# Editing an antibody Fv against a Hymenobacter lipocalin family protein

The target is a lipocalin family protein from Hymenobacter, and the binder is an antibody Fv. The site spans strands, loops and some helical residues, and it combines hydrophobic side chains, exposed backbone and several aspartates.

Target sequence: MKRFALLALSAATLLATACKKDSENTPAPQPKTTEQLLSANVWRMTAITANPGLQTSTGAIVTDIYPFVPNCTKDDTQQFVASGQFKMDEGASKCDTNDPQTTTGTWTSAKSGNDTNVNVTVSGGTLHLKVLEVSDTQLKVVTNDDVFGIGTGTSVAYTLTYTKQ

Starting design: VH: QVQLQQSGPELVRPGVSVKISCKGSGYTFTVPPLHWVKQSHAKSLEWIGVFILPFDLTNYNQKFKGRATMTVDKSSSTAYMELARLTSEDSAIYYCARDSRGIFYTRPMAYWGQGTSVTVSS VL: DIVLTQSPASLAVSLGQRATISCRASESVYNGYGDGLNWFQQKPGQPPKLLISAASNPASGVPARFIGSGSGTDFSLNIHPVEEDDTAMYFCQQDKSSTYTFGGGTKLEIK

All structures and binding outcomes described here are computed, and none is measured. Residues are numbered sequentially along each chain, without an antibody numbering scheme.

In the starting model, CDR-H1 lies along target C95 and D96, and CDR-H2 meets a hydrophobic patch around target F68 and F148. In CDR-H3, heavy-chain R98 and R101 form salt bridges with acidic target residues, while CDR-L1 pairs with the backbone of target T126.

## Heavy-chain Y105P

The first candidate carries heavy-chain Y105P, and its predicted binding is diminished. The tyrosine, in CDR-H3, has no stable contact, whereas the proline rests against target G125. The pose shifts, and although light-chain Y33 gains target D145, CDR-H1 loses contacts with target C72, D96 and T97. Proline restricts the backbone, so it may reshape CDR-H3 at the expense of the neighbouring loop. The starting design is retained.

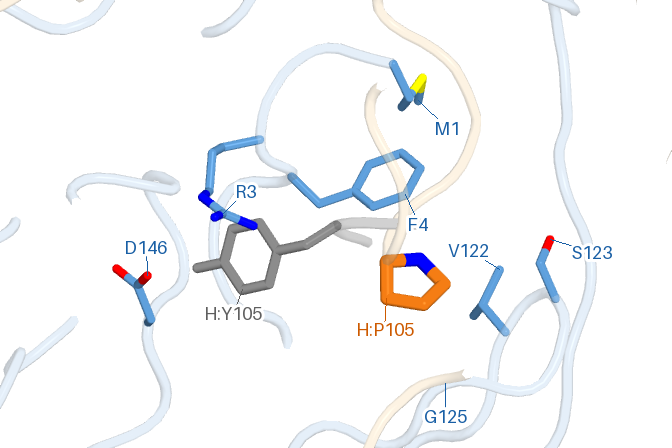
Heavy-chain Y105P, with the old side chain in gray, the new one in orange and target residues including V122, S123 and G125 in blue. Throughout, dashed lines are the polar contacts of just the one model drawn; the description keeps to bonds found in a majority of the models.

## Light-chain Y100E

With light-chain Y100E swapped in, the candidate is predicted to bind much like the best design so far. Neither residue at this CDR-L3 position holds a contact with the target, which may be why the new charge is tolerated. The pose moves and light-chain Y33 reaches target D145, but the edit is not kept.

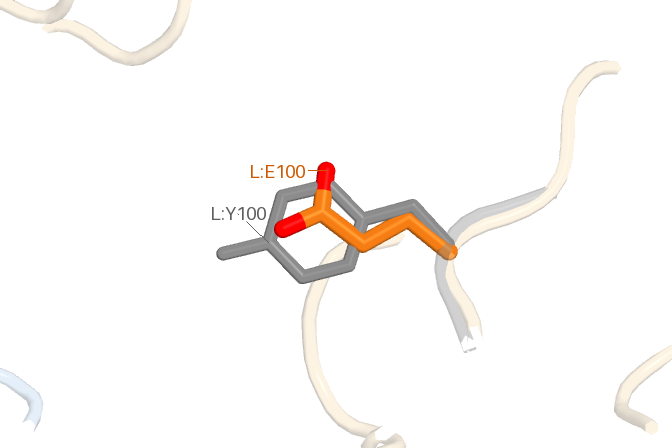
Light-chain Y100E, with the old binder laid onto the new pose and no target residue near enough to draw.

## Heavy-chain R101K and Y105D

With heavy-chain R101K and Y105D in place, the candidate is expected to bind far worse. Heavy-chain R101 originally forms salt bridges with target E90 and D99, but the edited Fv cannot be placed reliably, so its contacts are unknown. Lysine keeps the charge with less hydrogen-bonding capacity, and aspartate brings negative charge toward an already acidic site. Either could contribute, and both are dropped.

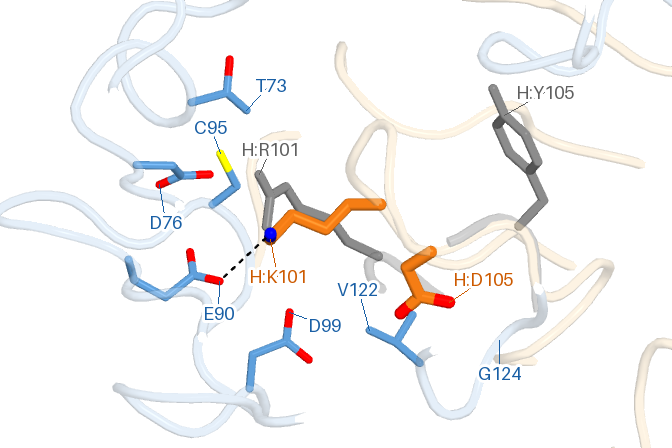
Heavy-chain R101K and Y105D with target residues including D76, E90, D99 and V122.

## Heavy-chain Y27F, F55I and S100F

Edited by heavy-chain Y27F, F55I and S100F, the Fv is predicted to bind less strongly. Beforehand, heavy-chain Y27 touches target D96, heavy-chain F55 sits against target I65, F68 and F148, and heavy-chain S100 has no lasting contact. The candidate has no dependable pose. Isoleucine may cover the hydrophobic patch less well than an aromatic ring, but the lost hydroxyl in CDR-H1 or the added bulk in CDR-H3 could also matter. None is kept.

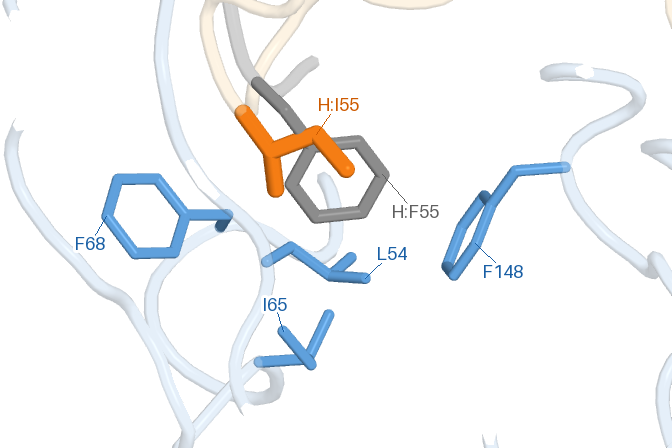
Heavy-chain F55I with target L54, I65, F68 and F148.

## Heavy-chain R101Q and light-chain A54L

Carrying heavy-chain R101Q and light-chain A54L, the candidate is modelled as about equal to the best design so far. The glutamine gives up the salt bridges to target E90 and D99, instead touching target C95 and hydrogen bonding to its backbone. The CDR-L2 leucine, like the alanine, only grazes the turn around target G124. The pose shifts, and CDR-H1 loses target D96 and T97. The arginine's salt bridges thus appear replaceable, although neither edit is adopted.

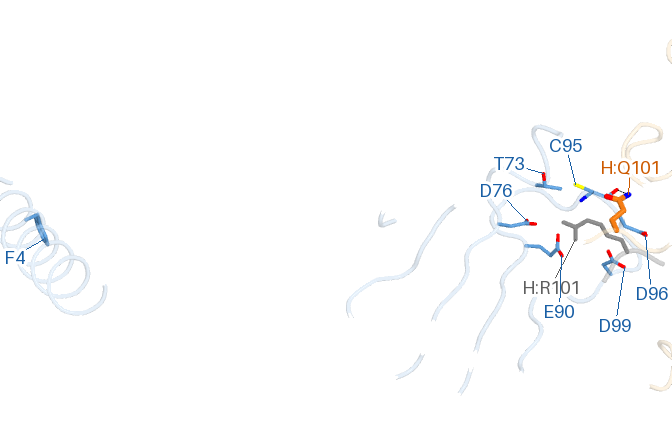
Heavy-chain R101Q with target residues including E90, C95, D96 and D99.

## Heavy-chain N59I and Y105D, light-chain S98N

For heavy-chain N59I and Y105D with light-chain S98N, the computed verdict is strongly detrimental. In the starting design, heavy-chain N59 skims target I150 and G151, and light-chain S98 shares a backbone hydrogen bond with target G151. No reliable pose emerges after the edits, which are discarded. Heavy-chain Y105D again accompanies a large loss, which casts suspicion on the aspartate without isolating it.

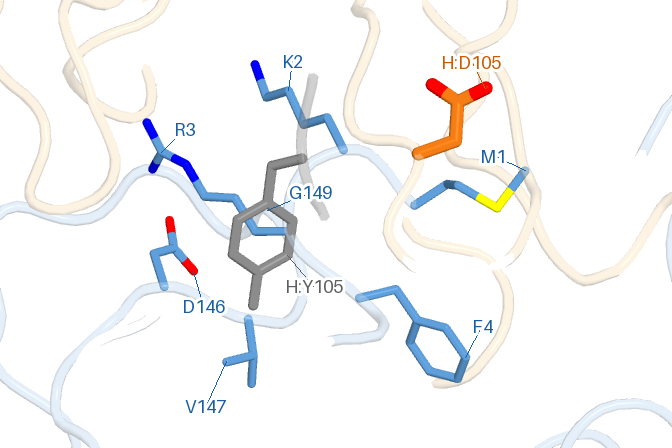
Heavy-chain Y105D, laid onto the earlier design's pose, with target residues including R3, F4, D146 and V147.

## Light-chain Y33M

The light-chain Y33M candidate shows enhanced predicted binding. The CDR-L1 tyrosine lies against target G125, T126 and L127 and makes a backbone hydrogen bond with target T126. Methionine preserves that bond while contacting target T126, D145 and D146. Its slimmer, flexible side chain may fit better between the strand and the adjacent loop. This candidate becomes the best design so far.

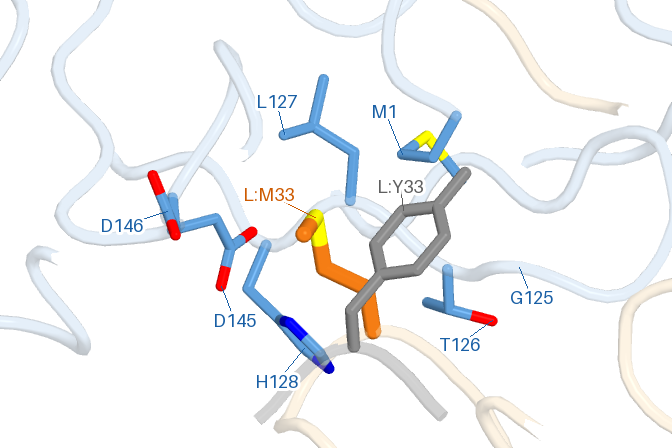
Light-chain Y33M with target residues including T126, L127, D145 and D146.

## Heavy-chain L57M, Y105P and T106P

Swapping in heavy-chain L57M, Y105P and T106P leaves predicted binding about the same. In CDR-H2, methionine keeps the leucine's contact with target I150 but loses target T56. In the best design so far, heavy-chain Y105 and T106 only brush target R3 and F4. After the edits, heavy-chain P105 meets target V147 and heavy-chain P106 skirts the turn around target S123.

The pose shifts, with heavy-chain R101 gaining a salt bridge to target D99 and heavy-chain R107 a hydrogen bond to the backbone of target V147. Gains and losses may cancel, and the candidate is set aside.

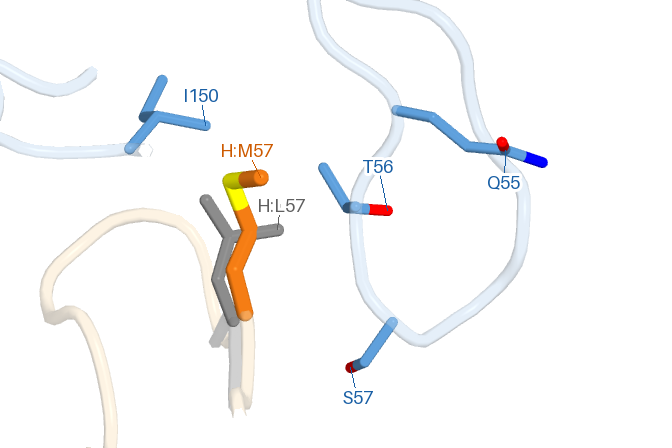
Heavy-chain L57M with target Q55, T56, S57 and I150.

## Heavy-chain F55I, F104Q and R107K

With heavy-chain F55I, F104Q and R107K in place, the Fv is expected to bind worse. In a shifted pose, the isoleucine retains target F68 but loses target I65 and F148. Heavy-chain position 104 exchanges target L6 for T103, and the lysine does not keep the salt bridge that heavy-chain R107 makes with target D99. Reduced hydrophobic coverage and the lost charge pair are both plausible causes. The edits are not carried forward.

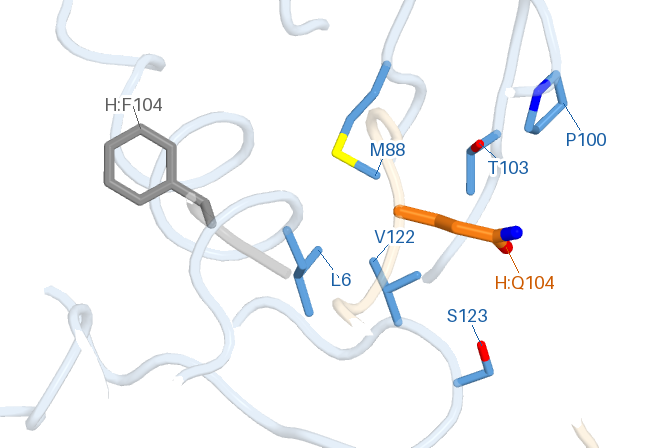
Heavy-chain F104Q, with the old binder laid onto the new pose, near target residues including L6, M88 and T103.

## Heavy-chain F104D and Y105D

If the Fv is edited by heavy-chain F104D and Y105D, it is predicted to bind far less strongly. The phenylalanine contacts target L6 and the tyrosine grazes target R3, whereas the candidate has no trustworthy placement. Adjacent aspartates remove aromatic surface from CDR-H3, are costly to bury and may be repelled by the target's acidic loops. Both edits are rejected.

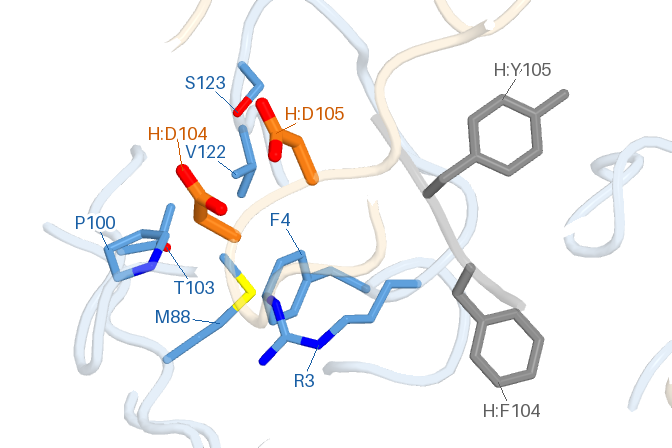
Heavy-chain F104D and Y105D, laid onto the earlier design's pose, with target residues including R3, F4, M88 and V122.

## Heavy-chain I52V and F104W

Carrying heavy-chain I52V and F104W, the candidate has about the same predicted affinity as the best design so far. The shorter valine in CDR-H2 all but loses target I150. The tryptophan leaves target L6 for a largely hydrophobic pocket that includes target F86, M88, V120, V122, L127 and L129. Either the edits offset each other or the broader contact adds little, and neither is kept.

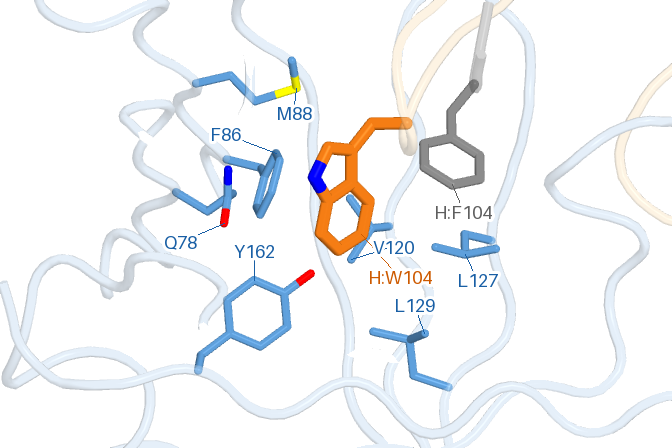
Heavy-chain F104W, with the old binder laid onto the new pose, among target residues including F86, M88, V120 and L127.

## Light-chain Y30R

The computed effect of light-chain Y30R is detrimental. Neither side chain at this CDR-L1 position engages the target steadily, and heavy-chain R101 even gains a salt bridge with target D99. The contacts do not explain the loss. The tyrosine stays.

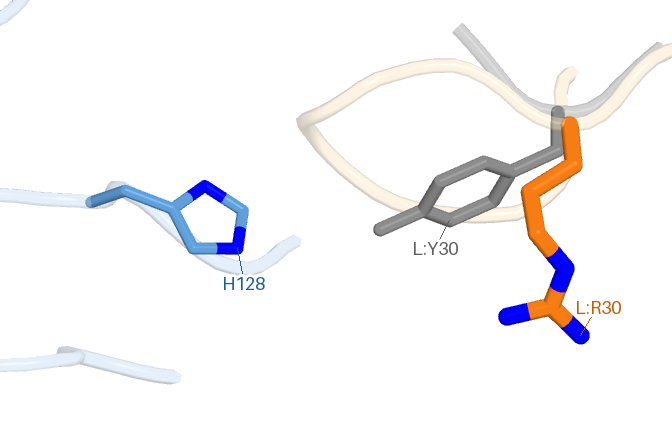
Light-chain Y30R with target H128.

## Heavy-chain P32Y and T106P

In the candidate with heavy-chain P32Y and T106P, predicted binding is enhanced. The CDR-H1 proline has no stable contact, whereas tyrosine reaches target C95 and D96. In CDR-H3, the new proline settles against target S123, replacing the threonine's faint contact with target F4.

Elsewhere, heavy-chain P54 gains target F68 and heavy-chain R107 bonds to the backbone of target D146, while heavy-chain D56 loses its backbone bond with target S57 and light-chain A54 loses target G124. Added aromatic surface and a stiffer CDR-H3 could each help, but their effects cannot be separated. Both edits join light-chain Y33M in the best design so far.

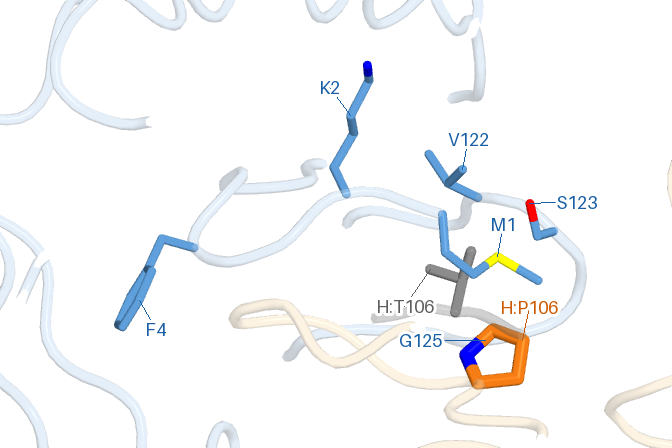
Heavy-chain T106P with target residues including F4, V122, S123 and G125.

## Heavy-chain G102F and I103F, light-chain N57V

Swapping in heavy-chain G102F and I103F with light-chain N57V gives a stronger predicted binder. The glycine has only glancing contacts, but heavy-chain F102 lies against target P70 and F148. Heavy-chain position 103 moves from target A5 and V147 to target V147, F148 and L160. In CDR-L2, valine keeps the asparagine's contact with target S123.

Heavy-chain F104 also gains a backbone hydrogen bond with target V147 and heavy-chain F55 reaches target I150, although heavy-chain P54 loses its hold on target F68. Burial of the hydrophobic surface around target F148 is a likely explanation, though no edit is tested alone. All three are carried forward.

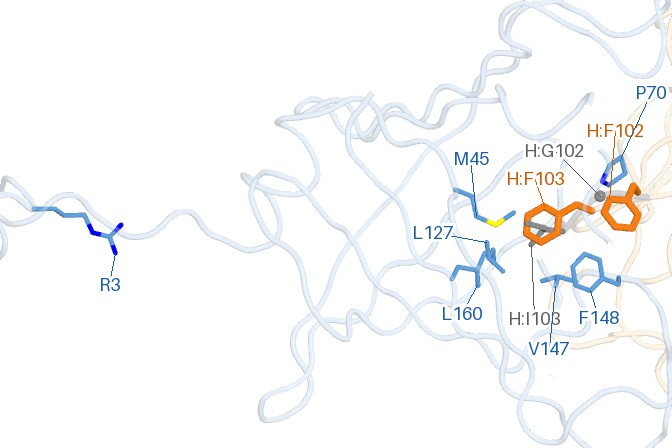
Heavy-chain G102F and I103F with target residues including P70, V147, F148 and L160.

## Heavy-chain F104G

With heavy-chain F104G in place, the candidate is expected to bind about equally well. Removing the ring ends its contacts with target G125, T126 and L127, but the backbone bond with target V147 survives. Light-chain M33 picks up target L127, and heavy-chain R107 forms a salt bridge with target D146. The backbone may matter more than the side chain here, or the neighbours may compensate. The phenylalanine is retained.

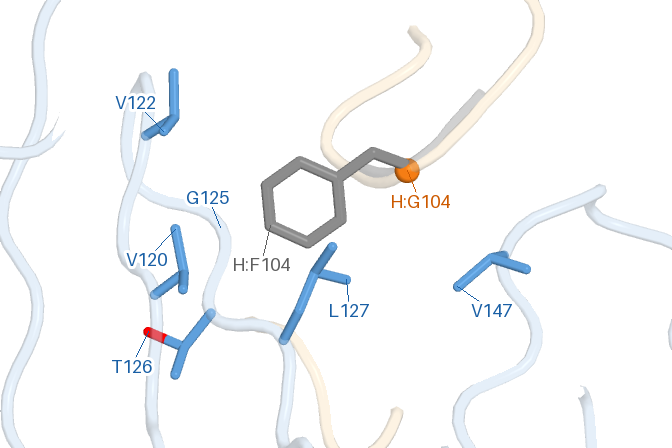
Heavy-chain F104G with target residues including G125, T126, L127 and V147.

## Heavy-chain V31A, P54I and S100G

Edited by heavy-chain V31A, P54I and S100G, the Fv is predicted to bind about as strongly as before. Alanine keeps the valine's contacts with target P70 and C95. Isoleucine reaches target P70 and F148, where proline only brushes target F68, and heavy-chain position 100 remains unengaged.

Heavy-chain R101 gains salt bridges with target D76 and E90, and heavy-chain F103 adds target M45. Against this, heavy-chain Y32 loses target D96 and heavy-chain F104 loses target G125 and T126. The exchange appears even, and the edits are not adopted.

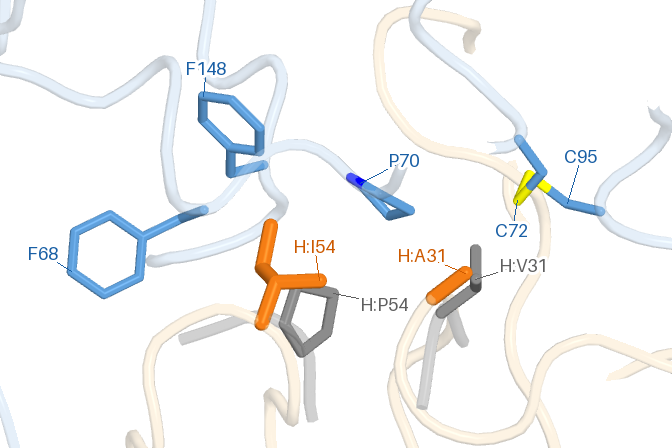
Heavy-chain V31A and P54I with target F68, P70, C72, C95 and F148.

## Heavy-chain R107F

Carrying heavy-chain R107F, the candidate is modelled as a weaker binder than the best design so far. The CDR-H3 arginine hydrogen bonds to the backbone of target D146, which a phenyl ring cannot do, and the new residue finds no stable contact. The pose shifts, giving CDR-H1 contacts with target F68 and P70 but costing heavy-chain Y27 its contact with target D96 and heavy-chain T28 its backbone pairing with target C95. The arginine may therefore help to orient the whole Fv, and it is kept.

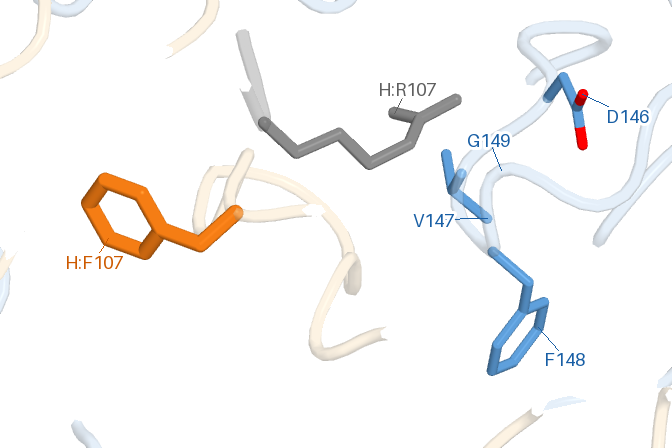
Heavy-chain R107F with target D146, V147, F148 and G149.

## The final design and what the target favors

The best design overall carries heavy-chain P32Y, G102F, I103F and T106P with light-chain Y33M and N57V. It is predicted to bind far better than the starting design, and its interface is modelled with confidence.

Final design: VH: QVQLQQSGPELVRPGVSVKISCKGSGYTFTVYPLHWVKQSHAKSLEWIGVFILPFDLTNYNQKFKGRATMTVDKSSSTAYMELARLTSEDSAIYYCARDSRFFFYPRPMAYWGQGTSVTVSS VL: DIVLTQSPASLAVSLGQRATISCRASESVYNGMGDGLNWFQQKPGQPPKLLISAASVPASGVPARFIGSGSGTDFSLNIHPVEEDDTAMYFCQQDKSSTYTFGGGTKLEIK

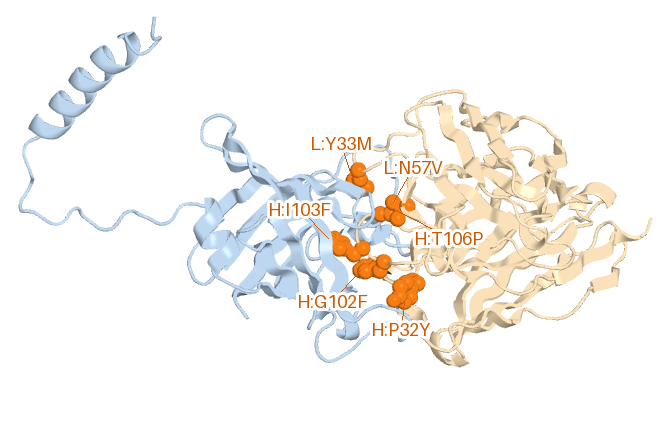
The whole final complex, with the target in pale blue, the binder in pale orange and side chains that differ from the start as orange spheres.

The predictions favor aromatic coverage of the hydrophobic surface around target F68, P70, V147 and F148, supplied by heavy-chain F55, F102 and F103, with aliphatic heavy-chain I52 and L57 against target I150. They also favor a flexible methionine at light-chain position 33. Tyrosine at heavy-chain position 32 suits target C95 and D96, and compact, nonpolar heavy-chain P106 and light-chain V57 suit target S123, although these, like the new phenylalanines, are supported only in combination.

Backbone hydrogen bonds join heavy-chain T28 to target C95, heavy-chain position 104 to target V147 and light-chain M33 to target T126. At the acidic loops, the models favor arginine, with heavy-chain R98 pairing with target D96 and heavy-chain R107 bonding to the backbone of target D146. Heavy-chain position 104 is more permissive, accepting glycine and, in combination, tryptophan.

The predictions disfavor aspartate at heavy-chain positions 104 and 105, isoleucine at heavy-chain position 55 and lysine at heavy-chain position 107, each seen only alongside other edits. As single edits, heavy-chain R107F, heavy-chain Y105P and light-chain Y30R each weaken predicted binding.